Exposed protein strands pose a mixed chemical problem: a binder has to cover greasy side chains while accommodating the backbone groups, amides and charges that lie among them. Here the surface belongs to an archaeal translation initiation factor 5A, and the binder is a nanobody. All the structures and binding effects that follow come from computation, not from measurements at the bench.

The target: MKQLSIRKTDAKSLKPGSYFIIDEEPCKVVSVEKSKPGKHGSAKANIMAIGFFDGRKRNVIMPVDRMVDVPVIDKRSATVIADLGDNLQLMDSDTYETYEVPRPKDEEMAAKIELNVGVEVWDLMGRKIITRVK

The starting nanobody: QVQLQESGGGSVQAGGSLKLSCAASGRTGSITLMGWFRQAPGQDREFVATIASNGRTNYADSVKGRFTISRDNAKNTGYLQMNSLKPEDTAVYYCAAFAKDASKSRPTKIYWGQGTQVTVSS

A model of the two together, with the target as the first chain:
């Protein structure tokens, strides 16, 4: 069974904590403010979101019925098998494929990294990042 | 290069115990983790347990509390004590070693043993 890496929804379904793609970056919604124009105007959503990989704040305004792209998040378990400095080498717990990911920038998470520690990895659109140290 | 030789497999009745051994030879100083994986007929190879050179262990949920991984760094040997065995534990068990490639300073390679059969009858 193939998983799609992106699916569509309309902007009115976005809420804080949702993810959607802006200019090829998956972004986490922080706030949504909806305007309610008069009886015949179309509603607008003013969305503030932060890029998942780049951390950059984005503000977009769009009709609430506009279709947006939503990333399919593939959550994986992995084990740290090497510390390479700026990167870590992981082994996927199910497939045993090995791959490199960036060392977490969050200092609390980075302090927990040791050989043989379990981690949760999110794969979004082919890019992988550690999201939790178990 | 690392070579691995498993031993200790066999047949037991459910509830029984076995201890597997894995002797490593070659560039054993480059080994950072040792582990055990298993493969039942018609299934993919499944993680069982790993142990780091500092003794930190990691277990699959299906074996926690029943299996104990250990290693003797001086002998370059890993062990898997398997207690309270179930028919579902029937598989070929493979030793694995995770070692740095001496020709490259970065990627760890996984070296596999030949496998040893464990059969648990009800």
């Amino acid at each position: 069974m193939k998983q799609l890496s992106i699916r569509k929804t309309d902007a009115k379904s976005l809420k804080p904590g949702s993810y959607f793609i802006i200019d090829e970056e998956p972004c986490k919604v922080v706030s949504v403010e909806k305007s309610k124009p008069g009886k015949h105007g179309s509603a607008k959503a003013n969305i503030m979101a932060i890029g998942f990989f780049d951390g950059r704040k984005r503000n977009v305004i769009m009709p609430v019925d506009r279709m947006v792209d939503v990333p399919v998040i593939d959550k994986r378990s992995a084990t740290v098998i090497a510390d390479l400095g700026d990167n870590l080498q992981l082994m996927d717990s199910d497939t045993y494929e090995t791959y490199e990911v960036p060392r977490p920038k969050d200092e609390e998470m980075a302090a927990k990294i040791e050989l043989n520690v379990g981690v949760e990895v999110w794969d979004l659109m082919g890019r992988k990042i550690i999201t939790r140290v178990k | 290069q690392v070579q691995l030789q498993e031993s200790g497999g066999g047949s037991v009745q459910a509830g029984g115990s076995l201890k597997l051994s894995c002797a490593a030879s070659g560039r054993t100083g480059s080994i950072t983790l040792m582990g055990w994986f298993r493969q039942a007929p018609g299934q993919d190879r499944e993680f069982v347990a790993t142990i780091a050179s500092n003794g930190r262990t990691n277990y699959a949920d299906s074996v926690k509390g029943r299996f104990t991984i250990s290693r003797d760094n001086a002998k370059n040997t890993g062990y898997l004590q398997m207690n309270s065995l179930k028919p579902e534990d029937t598989a070929v068990y493979y030793c694995a070693a995770f070692a740095k490639d001496a020709s490259k300073s970065r990627p760890t390679k996984i070296y596999w043993g030949q496998g040893t059969q464990v059969t648990v009858s009800s």

Residues are numbered sequentially along each chain, without an antibody numbering scheme. At the outset, the nanobody's framework residues Phe37 and Phe47 rest against the target's Tyr96. Its Leu33 (CDR1) and Phe98 (CDR3) meet the target's Ile81, while CDR2 lies along the target's Glu114 to Val117. Each round mutates the working design, the best so far, and is compared with it.

The first round tries G29D+L33F+S105G, and predicted binding drops. The nanobody's Leu33 had nestled against the target's Ile81, Leu115 and Asn116, whereas Gly29 and Ser105 had no stable contacts. The mutant cannot be placed on the target with confidence, so there are no new contacts to explain the loss, and the starting design stays.

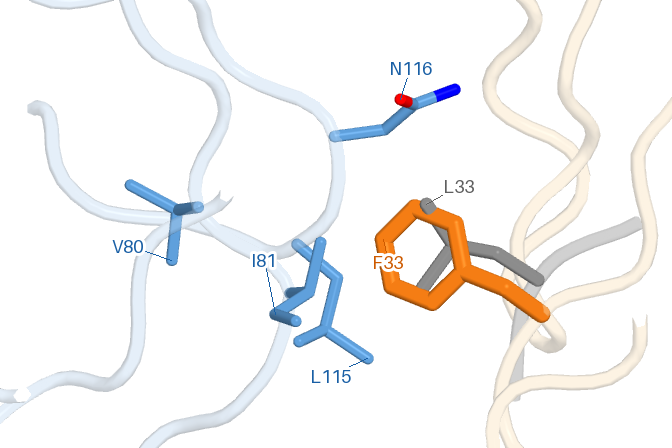
L33F near the target's Val80, Ile81, Leu115 and Asn116, with the old side chain in gray, the new one in orange and target residues in blue. Here and below, any dashes link polar atoms that lie close in one sampled model; some don't hold up in repeat predictions, and the text doesn't count them.

Predicted binding with P107R improves. In CDR3, Pro107 only grazed the target's Gln89, but arginine forms a salt bridge with the target's Glu100. A long, positively charged side chain apparently finds a partner that proline could not use. This becomes the working design.

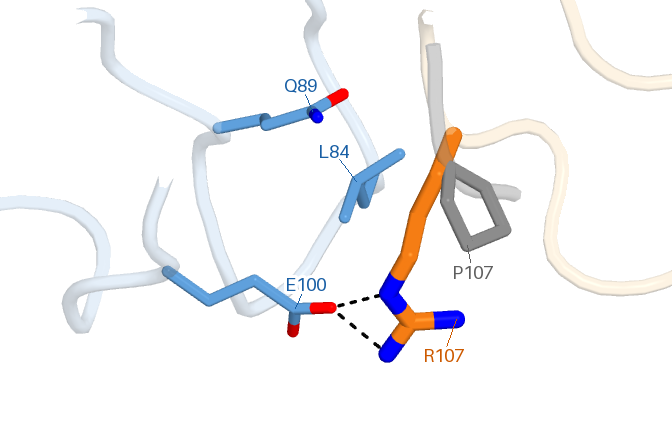
P107R with the target's Leu84, Gln89 and Glu100.

The R56D+R106L+T108I change seems to hurt modelled binding, and is dropped. In CDR2, Arg56 had lain across the target's Glu114, Asn116 and Val117, making a salt bridge to the glutamate. Aspartate keeps only the backbone hydrogen bond to Asn116 and puts a negative charge beside Glu114, and the nanobody's Thr50 loses its own backbone bond to Asn116. In CDR3, Leu106 and Ile108 gain packing on the target's Leu84 and Ile81, respectively. Charge repulsion is a plausible culprit, though it is not tested alone.

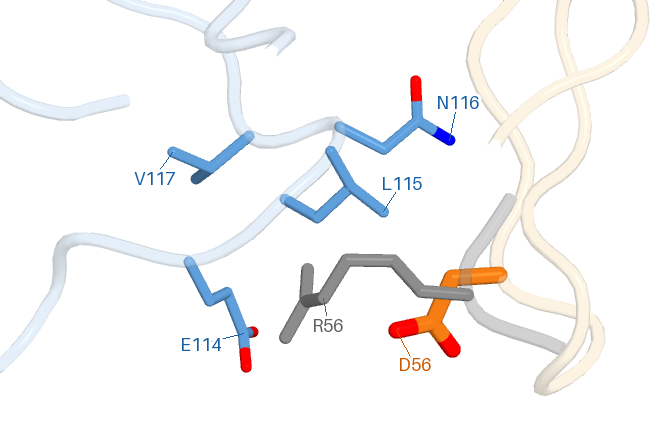
R56D beside the target's Glu114, Leu115, Asn116 and Val117.

I110S yields a binder predicted to grip the target less firmly. Ile110, in CDR3, brushed the target's Met91, Tyr96 and Thr98. Serine makes no lasting contact, and the nanobody's Leu33 also slips off the target's Leu115. Even light hydrophobic coverage may be worth having here, so isoleucine stays.

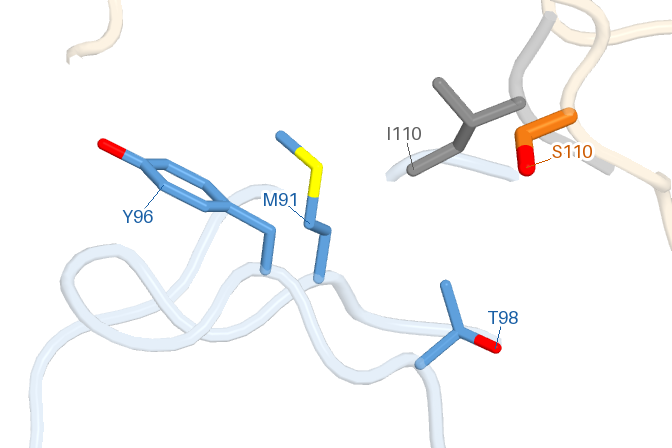
I110S with the target's Met91, Tyr96 and Thr98.

Our model suggests that T32I+A52S+T108I severely hinders recognition of the target. Ile32, in CDR1, turns a glancing contact into packing on the target's Leu115, and Ile108 settles against its Ile81 and Ala82. In CDR2, however, Ala52 had packed on Leu115, and serine merely skims the target's Asn116. The nanobody's Arg56 also loses the target's Val117. Disturbing the fit around Leu115 may outweigh the added hydrophobic contact, and the set is discarded.

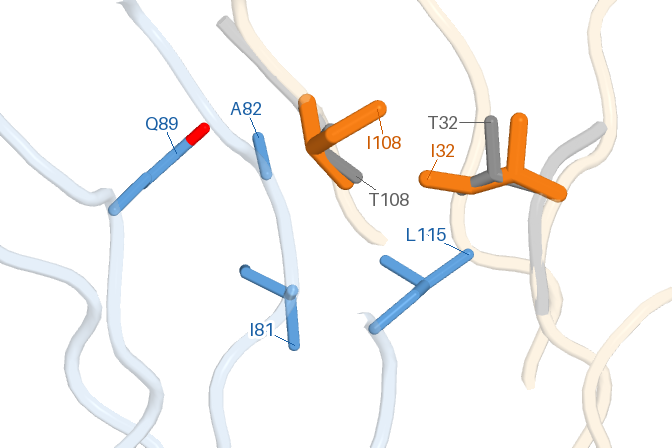
T108I and T32I with the target's Ile81, Ala82, Gln89 and Leu115.

With T32S+S105A+T108I, the computed hold on the target is essentially unchanged, as is the working design. Ser32 touches the target's Ile81 and Leu115 as lightly as threonine did, and position 105 still has no steady partner. Ile108 again packs on Ile81 and keeps the backbone hydrogen bond to the target's Gln89. Since T108I is tolerated here, it is unlikely to explain the earlier losses by itself.

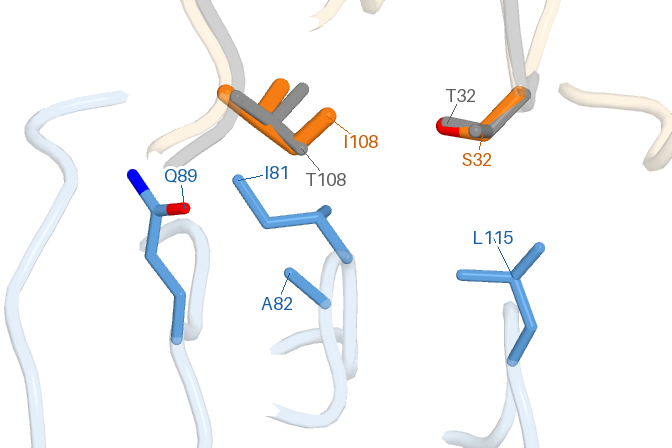
T108I and T32S near the target's Ile81, Ala82, Gln89 and Leu115.

Next comes I51L+T108V+K109D, and binding rises, according to the model. Valine resembles threonine in shape but replaces the hydroxyl with a methyl, and Val108 packs on the target's Ile81 while keeping the backbone bond to Gln89. Position 51 still just grazes the target's Asn116, and position 109 has no steady contact before or after. In CDR2, Ala52 gains packing on Asn116, and Asn54 gains a hydrogen bond to the backbone of the target's Leu115. No single mutation can take the credit, and all three enter the working design.

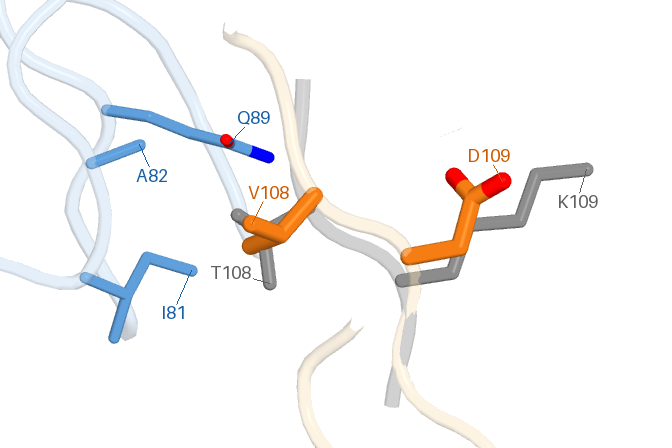
T108V and K109D with the target's Ile81, Ala82 and Gln89.

Predicted binding with T57N holds. Both side chains make only marginal contact with the target's Asn116, which suggests this CDR2 position contributes little. Elsewhere, the nanobody's Arg107 picks up packing on the target's Gln89 without evident benefit. Thr57 stays.

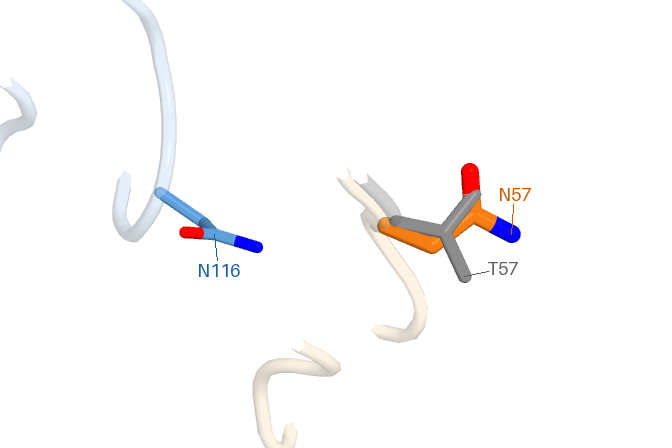
T57N beside the target's Asn116.

The N54Q change seems to do little for modelled binding and is not kept. The longer amide preserves the hydrogen bond to the target's Leu115 backbone and adds one to Glu114. That extra bond may barely repay the cost of displacing water and restraining a more flexible side chain.

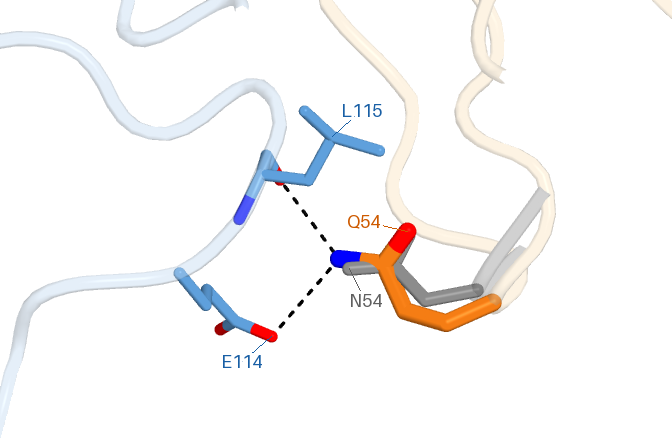
N54Q with the target's Glu114 and Leu115.

L33Q yields a binder expected to grip about as firmly as the working design. Glutamine gives up leucine's packing on the target's Ile81 but still lies against Leu115 and Asn116. This CDR1 position apparently need not be strictly hydrophobic, though with nothing gained, Leu33 remains.

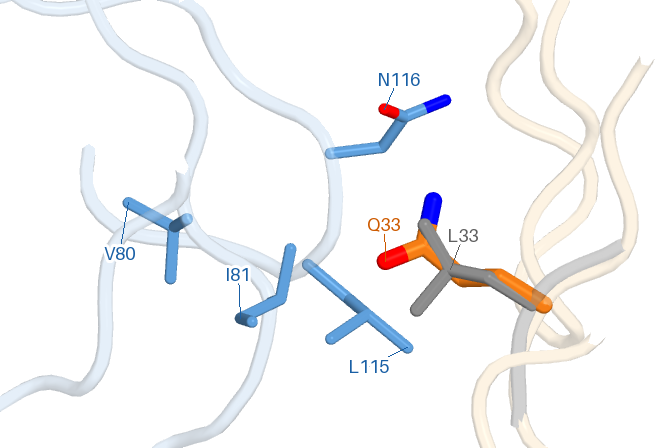
L33Q among the target's Val80, Ile81, Leu115 and Asn116.

Our model suggests that A52W greatly hinders recognition. Like alanine, tryptophan packs on the target's Leu115 and Asn116, and it adds contact with Ile81 and a hydrogen bond to Asn116. But the nanobody's Leu33 loses its packing on all three. The large ring probably crowds out its neighbor and spoils the local fit, so Ala52 is retained.

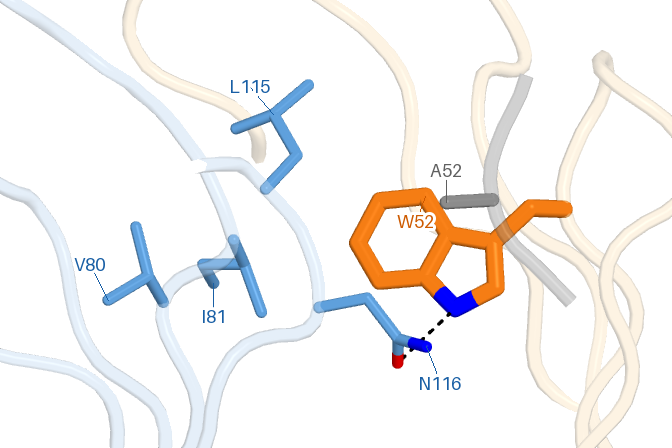
A52W among the target's Val80, Ile81, Leu115 and Asn116.

With T32N, the predicted hold on the target tightens. Where threonine only brushed the target's Ile81 and Leu115, asparagine hydrogen-bonds to the Ile81 backbone and packs on Leu115. The nanobody's Leu33 gives up Leu115, while its Val108 gains the target's Ala82. The amide seems to have the reach to satisfy a backbone group that threonine and serine miss. Asn32 joins the working design.

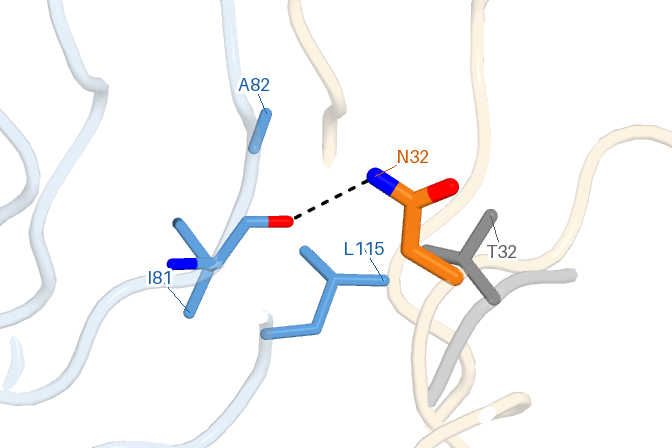
T32N with the target's Ile81, Ala82 and Leu115.

The next round tries T57S, and computed binding holds steady. Serine skims the target's Asn116 just as threonine does, fitting the view that this position is peripheral. The mutation is not carried forward.

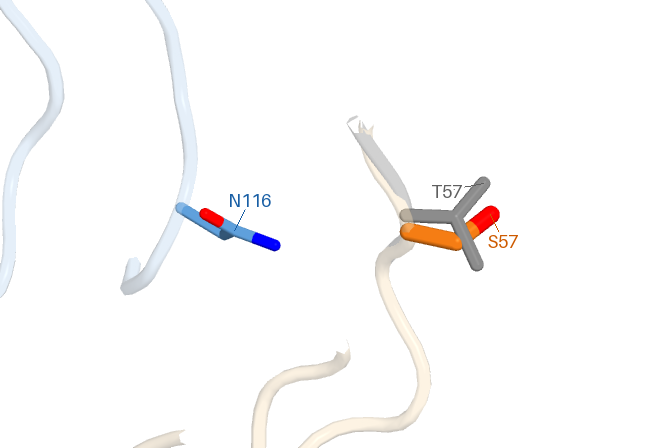
T57S beside the target's Asn116.

Predicted binding with N32V+R56K+V108T worsens sharply. Val32 cannot make asparagine's hydrogen bond and scarcely reaches the target's Ile81 and Leu115. Lys56 keeps arginine's packing and backbone bond but, despite its positive charge, loses the salt bridge to the target's Glu114. Thr108 trades packing on the target's Ile81 and Ala82 for another hydrogen bond to Gln89. The nanobody's Leu33 regains Leu115, but the losses seem to dominate. Their individual costs cannot be separated, and none of these mutations is kept.

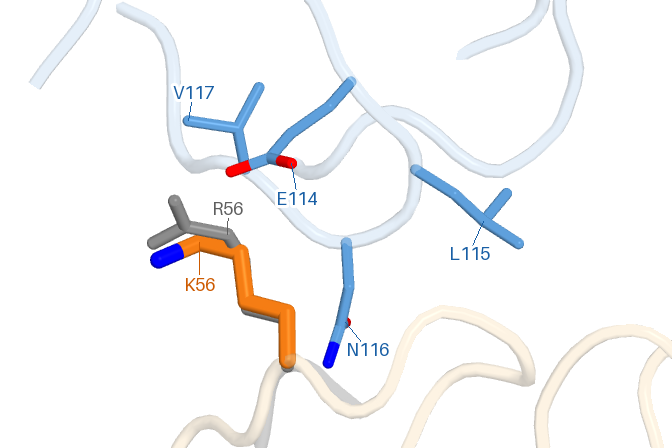
R56K with the target's Glu114, Leu115, Asn116 and Val117.

The L33F change, now on its own, seems to hurt modelled binding. Phenylalanine adds the target's Leu115 to leucine's contacts with Ile81 and Asn116, but other nanobody residues pay for it. Asn32 loses Leu115, Thr50 loses its backbone bond to Asn116, and Val108 loses the target's Ala82. The rigid ring is probably too bulky here, and leucine stays.

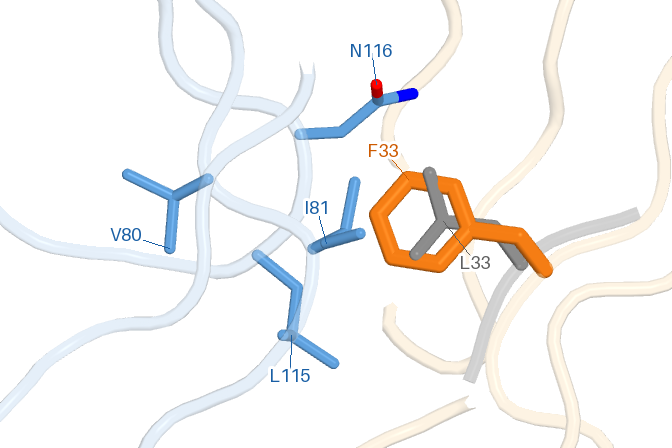
L33F among the target's Val80, Ile81, Leu115 and Asn116.

L33M yields a binder predicted to grip about as firmly as the working design, and is not adopted. Methionine reproduces leucine's packing on the target's Ile81 and Asn116. Together with glutamine, it suggests that this spot accepts flexible side chains of moderate size.

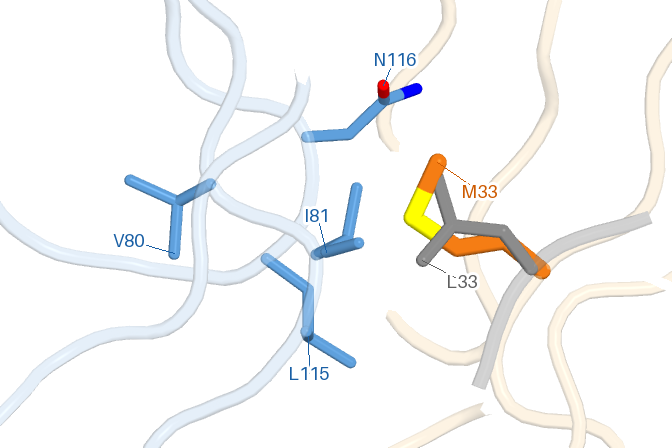
L33M among the target's Val80, Ile81, Leu115 and Asn116.

The best design overall carries T32N+I51L+P107R+T108V+K109D. It is predicted to bind far better than the starting nanobody, although confidence in its modelled interface is only moderate.

The final nanobody: QVQLQESGGGSVQAGGSLKLSCAASGRTGSINLMGWFRQAPGQDREFVATLASNGRTNYADSVKGRFTISRDNAKNTGYLQMNSLKPEDTAVYYCAAFAKDASKSRRVDIYWGQGTQVTVSS

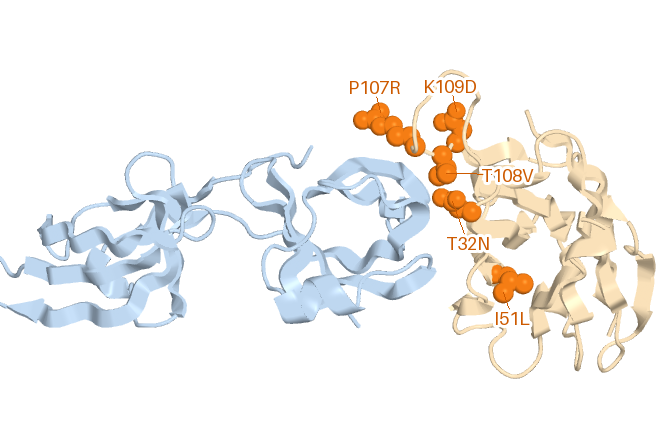
The final complex, with the target in pale blue, the binder in pale orange and side chains that differ from the start as orange spheres.

So what does this target want? The predictions favor a nanobody with Asn32 bonding to the target's Ile81 backbone and Arg107 pairing with its Glu100, each supported by a single mutation. They also favor keeping Arg56 opposite the target's Glu114 and Val108 against its Ile81 and Ala82, though that evidence comes from combined mutations. Around the target's Leu115 and Asn116, the preference is for a small Ala52, a medium-sized, nonaromatic residue at 33 and an amide at 54. The nanobody's Ile110 is best left hydrophobic. Its Phe37, Phe47 and Phe98 cover the target's Tyr96, Met91 and Ile81, and its Thr50 and Asn58 hydrogen-bond to Asn116, but none of these is varied.

The predictions argue against aromatic rings at nanobody positions 33 and 52 and, more tentatively, against a negative charge at 56. An added contact counts for little when making it pushes the neighbors out of place.